Nanobody variants against immunity protein 8

The target was immunity protein 8 of a polymorphic toxin system from Pseudomonadota.

Target sequence: MNLHLCIGLTDKLGSDNFELYVCTPEWLNKAIWEPRWGRHLLIVREYDLLLIEEFIRSYIEKCDGQDWNAIVAKLARMFAWEFEDYQA

Starting nanobody, numbered sequentially along the chain: QVQLVESGGGLVQAGASLRLSCAASGSTFGIFTIGMGWYRQAPGKQRELVAAINIGDDITNYADSVKGRFTISRDRAKNMVYLQMNSLKPEDTAVYYCNFRILSSGRLEDSWGQGTQVTVSS

Computed backbone of the complex, before any changes:
């Protein structure tokens, strides 16, 4: 189960786009045959929608900072940020 | 409150193409989308699925009546969905609605746009 997340500070600023890949150990055992990095995964025992939503929102609420860039640095630890690999 | 805005509809001749677009807007916080799709409703008929796409794996599902003619796609970076409609027929005439399937309050809920009219003349 994969999620597209729109996260931002205010309606005037809009939001940035993130993705999160929610999976079970059972799914990983069937799908992963070669080494891969575990980036942007949320691993759950079962697809309990309420617990998944609450867990994600709780993490987002903990991502604080003086400006958006400081907040995004924390969000991007867990979520695939749309600008993650931007080098300019 | 997610707001969806469709665009790209219009009046065309049979055999022509149109591209529909849908963008999500709303609060700056808390939009969790798991799937996107297009539905249509002709006058006097029920709203029916046209095409759907899952987030992440991008697996698609099409109504039999549009297979091979319509293509759903999305822009992952912009949380947008598109419907490329080729070889349009008069029976494709309908109001087309964008749909996002959203995780909200521990439930999967459907969000709908206002619709865009597609009219195909013979």
């Amino acid at each position: 189960m994969n999620l597209h997340l729109c996260i931002g500070l205010t309606d005037k600023l809009g939001s940035d786009n993130f993705e999160l890949y929610v999976c079970t150990p059972e799914w990983l055992n069937k799908a992963i045959w070669e080494p891969r990095w575990g980036r942007h995964l949320l691993i759950v025992r079962e697809y309990d929608l309420l617990l998944i939503e609450e867990f994600i929102r709780s993490y987002i609420e903990k991502c604080d900072g003086q400006d958006w860039n400081a907040i995004v640095a924390k969000l991007a630890r867990m979520f695939a940020w749309e600008f993650e690999d931007y080098q300019a | 409150q997610v707001q969806l805005v469709e665009s790209g509809g219009g009046l065309v001749q049979a055999g022509a193409s149109l591209r529909l677009s849908c963008a999500a807007s709303g609060s700056t916080f808390g939009i969790f989308t798991i799937g996107m799709g297009w539905y249509r409703q002709a006058p006097g008929k029920q709203r029916e699925l046209v095409a759907a796409i899952n987030i992440g794996d991008d697996i698609t599902n099409y109504a039999d009546s549009v297979k091979g003619r319509f293509t759903i796609s999305r822009d992952r970076a912009k949380n947008m969905v598109y419907l490329q409609m080729n070889s349009l027929k008069p029976e494709d005439t309908a109001v087309y609605y964008c749909n996002f399937r959203i995780l909200s309050s521990g439930r999967l809920e459907d969000s709908w746009g206002q619709g865009t009219q597609v009219t195909v003349s013979s």

All structures and changes in binding were computed, and none was checked by experiment.

1. G56T lowered predicted affinity sharply relative to the starting design, the initial reference. Binder G56, in CDR2, had only grazed target N2, and the threonine variant could not be placed reliably on the target. The loop may have needed glycine's small size or backbone freedom.

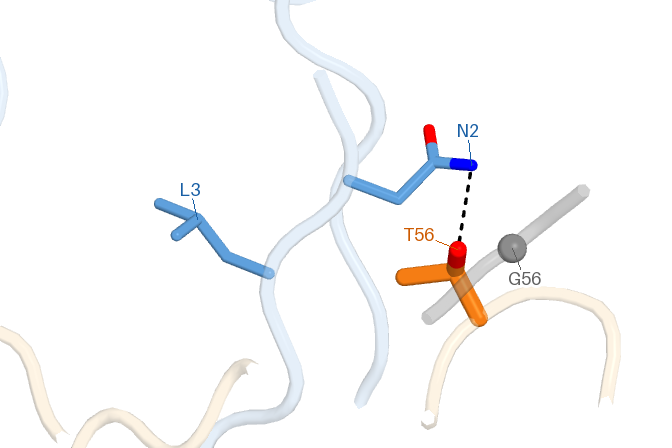
G56T near target N2 and L3, with the old residue in gray, the new in orange and the target in blue. These views use one predicted model apiece and draw its polar contacts as dashes; the discussion ignores those that don't recur across predictions.

2. With T28F/F32Y/L108T, predicted affinity fell steeply. In CDR1, T28 had hydrogen-bonded to the backbone of target G8 and L9, while F32 had rested against target L5 and helix residues E53, I56, R57 and I60. In CDR3, L108 had contacted target L49. No dependable complex emerged, and the loss could not be assigned to one replacement.

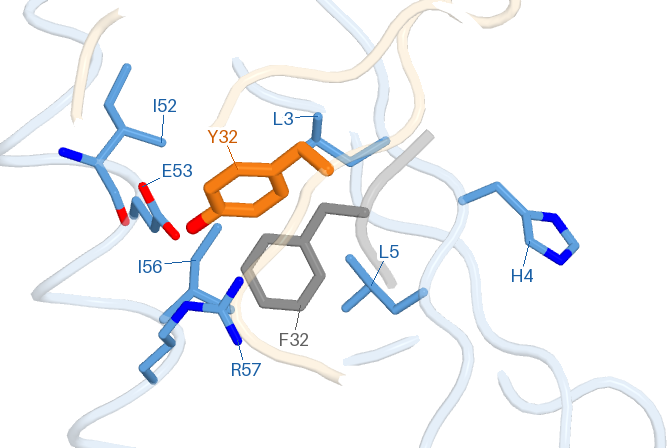
F32Y overlaid on the reference pose, near target L5, E53, I56 and R57.

3. T28V caused a large fall in predicted affinity. Valine resembles threonine in shape but lacks its hydroxyl, and the variant's binding mode was uncertain. Losing the hydrogen bond to the target L9 backbone may have mattered in this particular arrangement of CDR1.

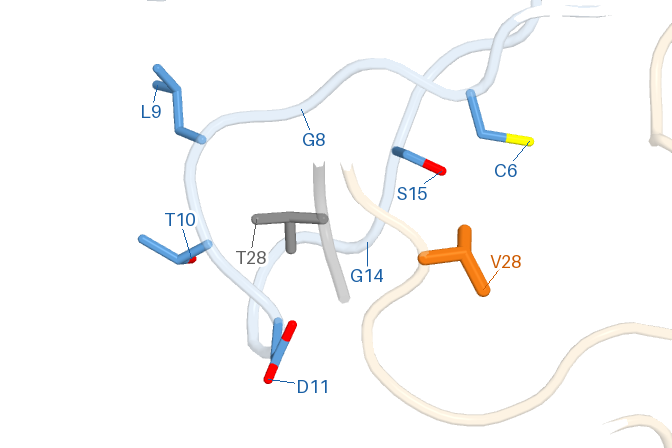
T28V overlaid on the reference pose, near target G8, L9 and G14.

4. I31L raised predicted affinity and became the reference. Like isoleucine, leucine formed a backbone hydrogen bond with C6 on a target strand, but it also packed against that residue. Binder F29 gained contact with target T10. Moving the side-chain branch away from the backbone probably improved the fit.

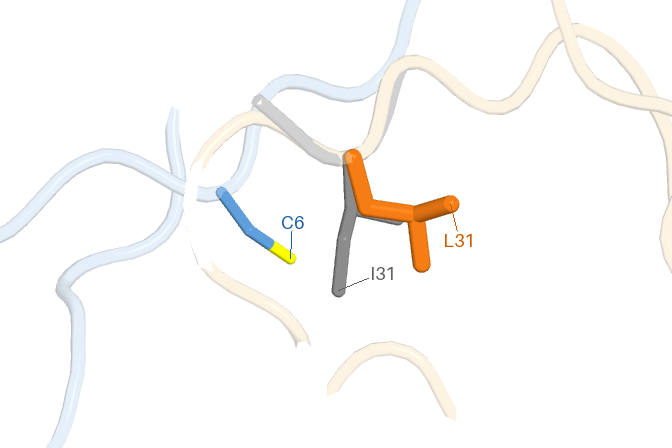
I31L beside target C6.

5. Predicted affinity dropped heavily with T33L. The backbone hydrogen bond to target H4 persisted, and leucine added packing there. Binder N79 traded packing with H4 for a hydrogen bond, and binder R76 gained one to target N17. However, binder I55 lost its packing against target N2 and L3, suggesting that the bulkier residue had displaced its neighbors.

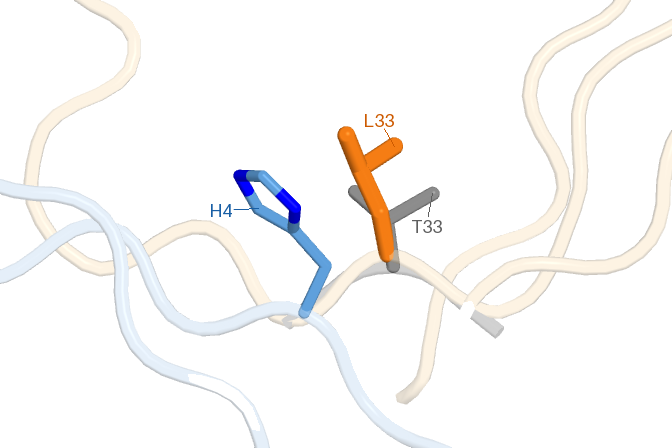
T33L beside target H4.

6. I34Q reduced predicted affinity greatly. The isoleucine, in CDR1, had lain against target L3, and no reliable complex was obtained with glutamine. A flexible amide may have been a poor substitute beside that leucine.

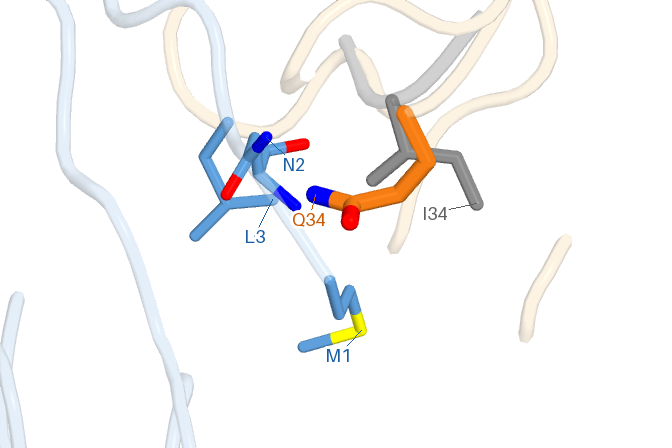
I34Q overlaid on the reference pose, near target M1, N2 and L3.

7. T28S/F32E/S105L brought a steep fall in predicted affinity. In this reference, T28 only brushed target C6 and S15, F32 lay between the target's strand and helix, and S105 in CDR3 made a backbone hydrogen bond to target E53. The variant had no trustworthy placement. A negative charge near target L5, I56 and E53 was a plausible cause, though it was not tested alone.

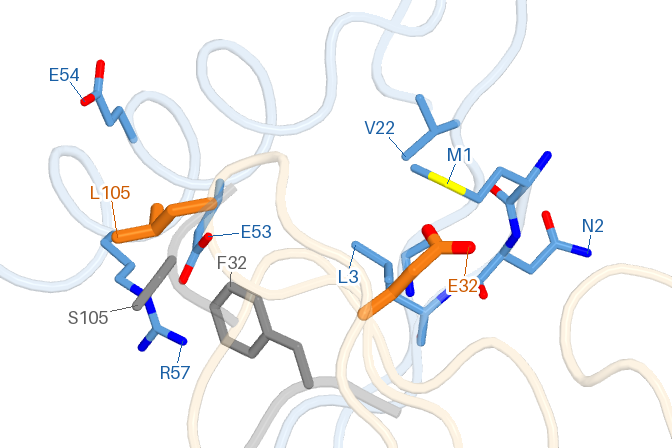
F32E/S105L overlaid on the reference pose, near target L3, E53 and R57.

8. For F32Y alone, predicted affinity fell sharply. Phenylalanine had contacted target L5, E53, I56, R57 and I60, and adding one hydroxyl left the binding mode unresolved. This largely nonpolar site probably offered the hydroxyl too little room or no hydrogen-bonding partner.

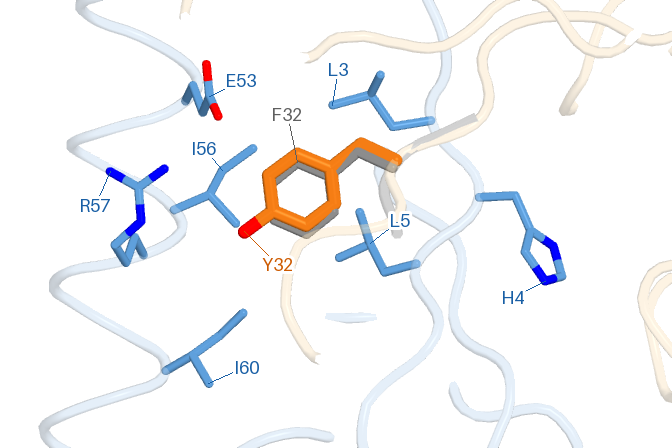
F32Y among target L5, E53, I56, R57 and I60.

9. F29H/I34Y/G106Y lowered predicted affinity substantially. F29 had covered target loop residues G8, L9 and T10, I34 had contacted target L3, and G106 in CDR3 had made a backbone hydrogen bond to target E53. With all three changed and no credible complex to inspect, the cause remained open.

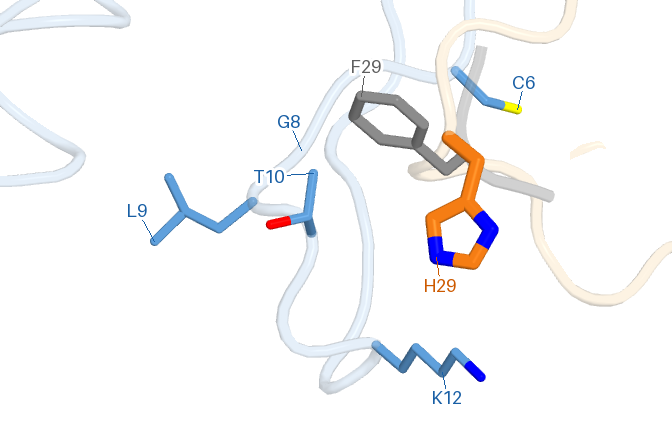
F29H overlaid on the reference pose, near target G8, L9 and T10.

10. A large fall in predicted affinity followed F29G/I55F/D57Y. Glycine removed the ring that had met the target loop. In CDR2, I55 had fitted against target N2, L3 and H4, with a backbone hydrogen bond to N2, whereas D57 had scarcely reached N2. The variant's position was uncertain. Two new rings may have crowded CDR2, but their effects were not isolated.

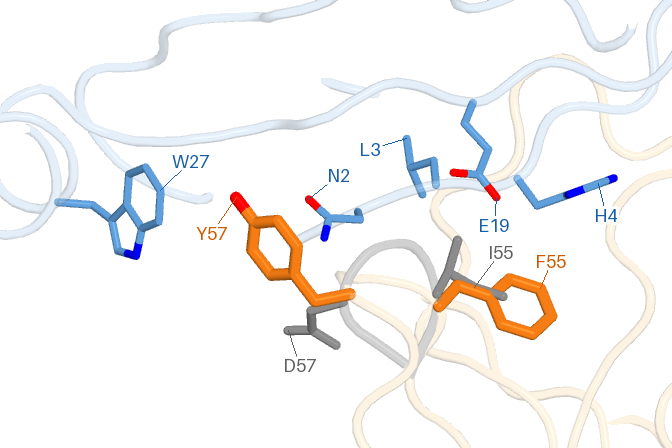
I55F/D57Y overlaid on the reference pose, near target N2, L3, H4 and E19.

11. With L103H, predicted affinity dropped steeply. This CDR3 leucine had bridged target L3 on the strand and L49 and E53 on the helix. Histidine gave no reliable complex, probably because a flat, polar ring fitted poorly between the two target leucines.

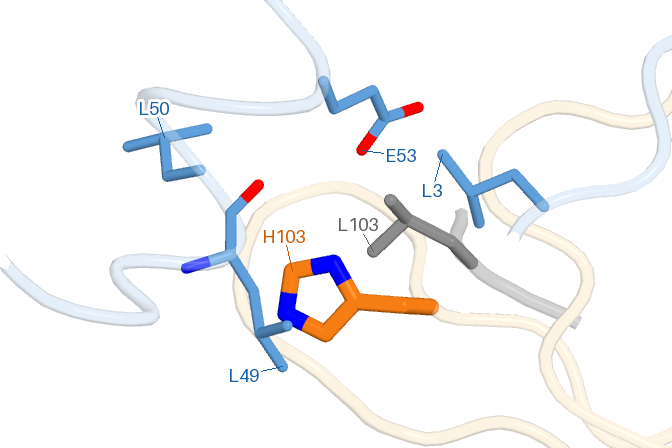
L103H overlaid on the reference pose, near target L3, L49 and E53.

12. T33K/I55L/D57G reduced predicted affinity severely. All three positions had faced the target's first strand, T33 bonding to the H4 backbone, I55 contacting N2 through H4, and D57 lying at the fringe of N2. No convincing arrangement was found. Lysine may have crowded position 33, as leucine seemed to, although the other replacements could have contributed.

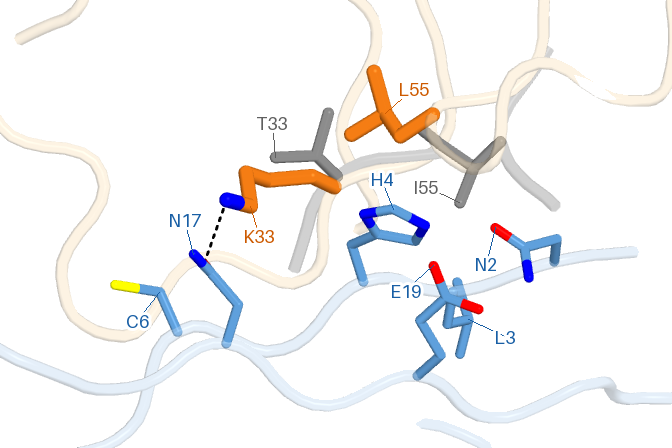
T33K/I55L near target N2, L3, H4 and E19.

13. L31V lowered predicted affinity. Valine made only marginal contact with target H4, L5 and C6, giving up both the packing and the backbone hydrogen bond at C6. Binder L103 also lost contact with target L3. Valine and isoleucine both branch next to the backbone, which may explain why both trailed leucine.

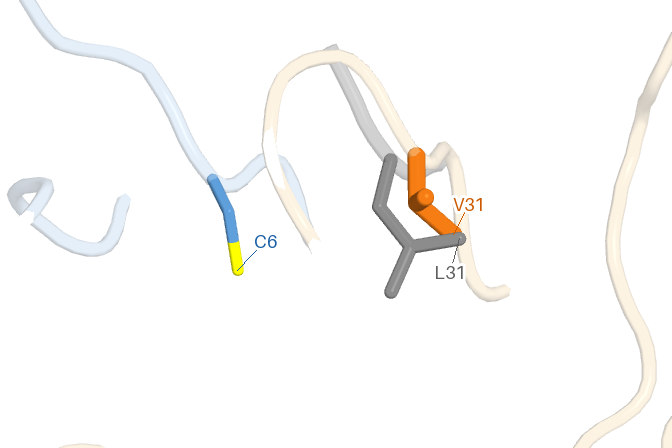
L31V beside target C6.

14. Predicted affinity fell sharply for L31S/F32Y/L103H. Serine removed the leucine that had met target C6, and the other replacements made two nonpolar contacts with the strand and helix more polar. The failure to reach a dependable pose was consistent with F32Y and L103H individually, so the effect of serine was unknown.

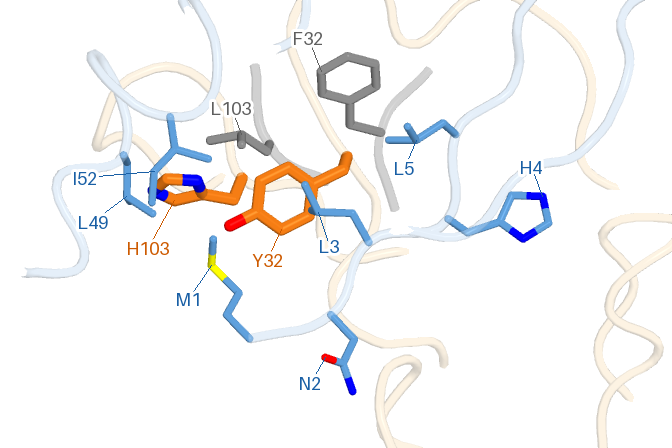
F32Y/L103H overlaid on the reference pose, near target L3, L5 and L49.

15. F32N/L103F/S104V produced a large drop in predicted affinity. Asparagine removed the ring from beside target L5 and I56, and phenylalanine enlarged the residue between target L3 and L49. S104 had only skimmed target E53. The complex was poorly defined, and disturbing both hydrophobic anchors was a likely but unproven explanation.

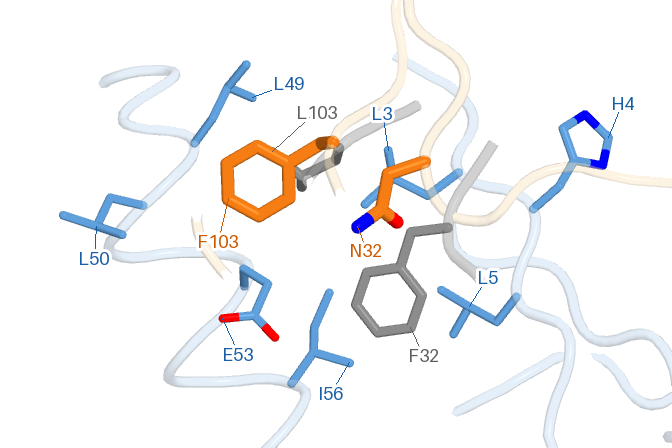
F32N/L103F near target L3, L5, L49, E53 and I56.

16. With F29V, predicted affinity rose, and the variant became the reference. Phenylalanine had contacted target G8, L9 and T10, whereas valine retained only G8. Binder T28 gained a hydrogen bond to target S15. The smaller side chain may have let CDR1 settle more comfortably against the target loop.

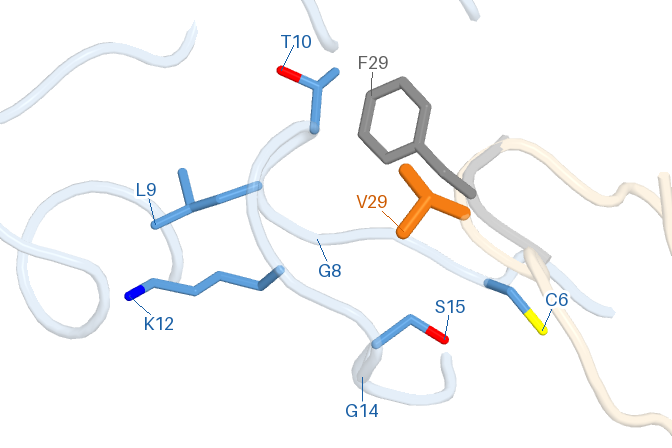
F29V near target G8, L9, T10 and S15.

17. T28I/I34H/G35S raised predicted affinity, and all three replacements were carried forward. T28 had contacted target C6 and hydrogen-bonded to target S15, while isoleucine packed against S15. Histidine at position 34 exchanged target L3 for M1. Position 35 made no consistent contact before or after, and binder L108 lost its contact with target L49. These shifts neither explained the gain nor singled out a replacement. They did show that, despite the T28V and I34Q results, position 28 could lack a hydroxyl and position 34 could be polar in another context.

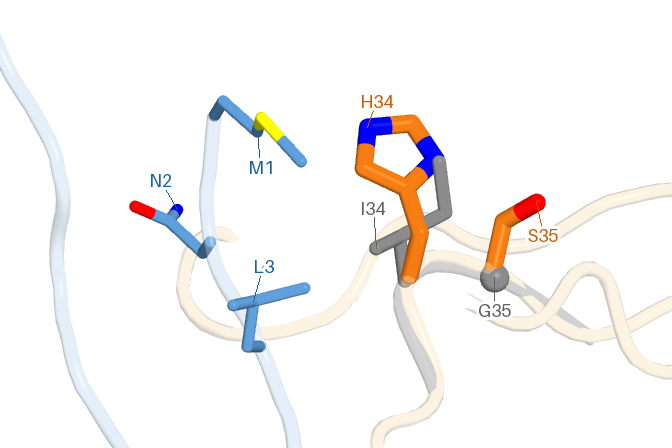
I34H/G35S near target M1, N2 and L3.

18. F32Y, applied to the updated reference, again lowered predicted affinity steeply. Phenylalanine had been seated against target L5, I56, R57 and I60, and tyrosine left no reliable complex. The changes elsewhere in CDR1 had apparently not made room for a hydroxyl.

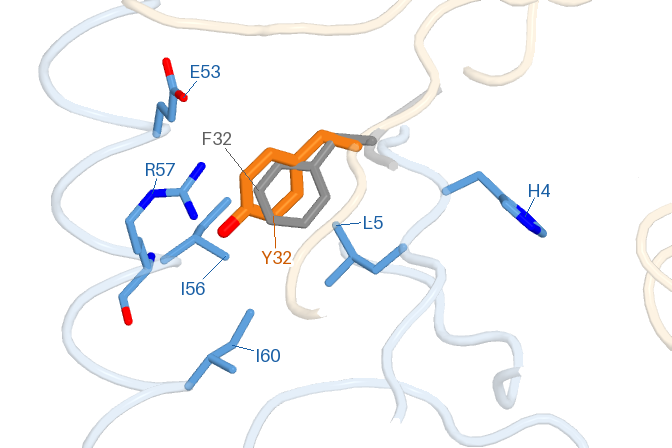
F32Y among target L5, I56, R57 and I60.

The best design was variant 17, which carried T28I/F29V/I31L/I34H/G35S. It had a confidently modeled interface and much higher predicted affinity than the starting nanobody.

Final sequence: QVQLVESGGGLVQAGASLRLSCAASGSIVGLFTHSMGWYRQAPGKQRELVAAINIGDDITNYADSVKGRFTISRDRAKNMVYLQMNSLKPEDTAVYYCNFRILSSGRLEDSWGQGTQVTVSS

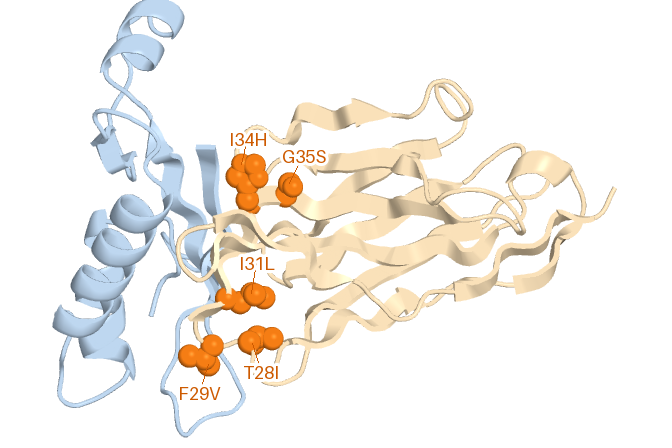
The final complex, with the target in pale blue, the binder in pale orange and changed side chains as orange spheres.

Overall, the predictions favored a CDR1 that paired with the target's first strand, through backbone hydrogen bonds from binder G30 and L31 to target C6 and from binder T33 to target H4. Leucine was preferred at position 31 over isoleucine or valine, and threonine at 33 over leucine. Two hydrophobic anchors linked strand and helix: binder F32 against target L5, I56, R57 and I60, and binder L103 against target L3, L49 and E53.

In CDR2, the favored design kept I55 against target N2, L3, H4 and E19, with glycine at 56. Framework R74 and R76 supplied salt bridges to target E19 but were never varied, and the backbone of binder S105 and G106 hydrogen-bonded to target E53. Valine was preferred to phenylalanine at position 29, whereas I28, H34 and S35 were supported only as a set. The predictions argued against polar groups at 32 and 103, added bulk at 33 and 56, and T28V or I34Q alone in the contexts tried.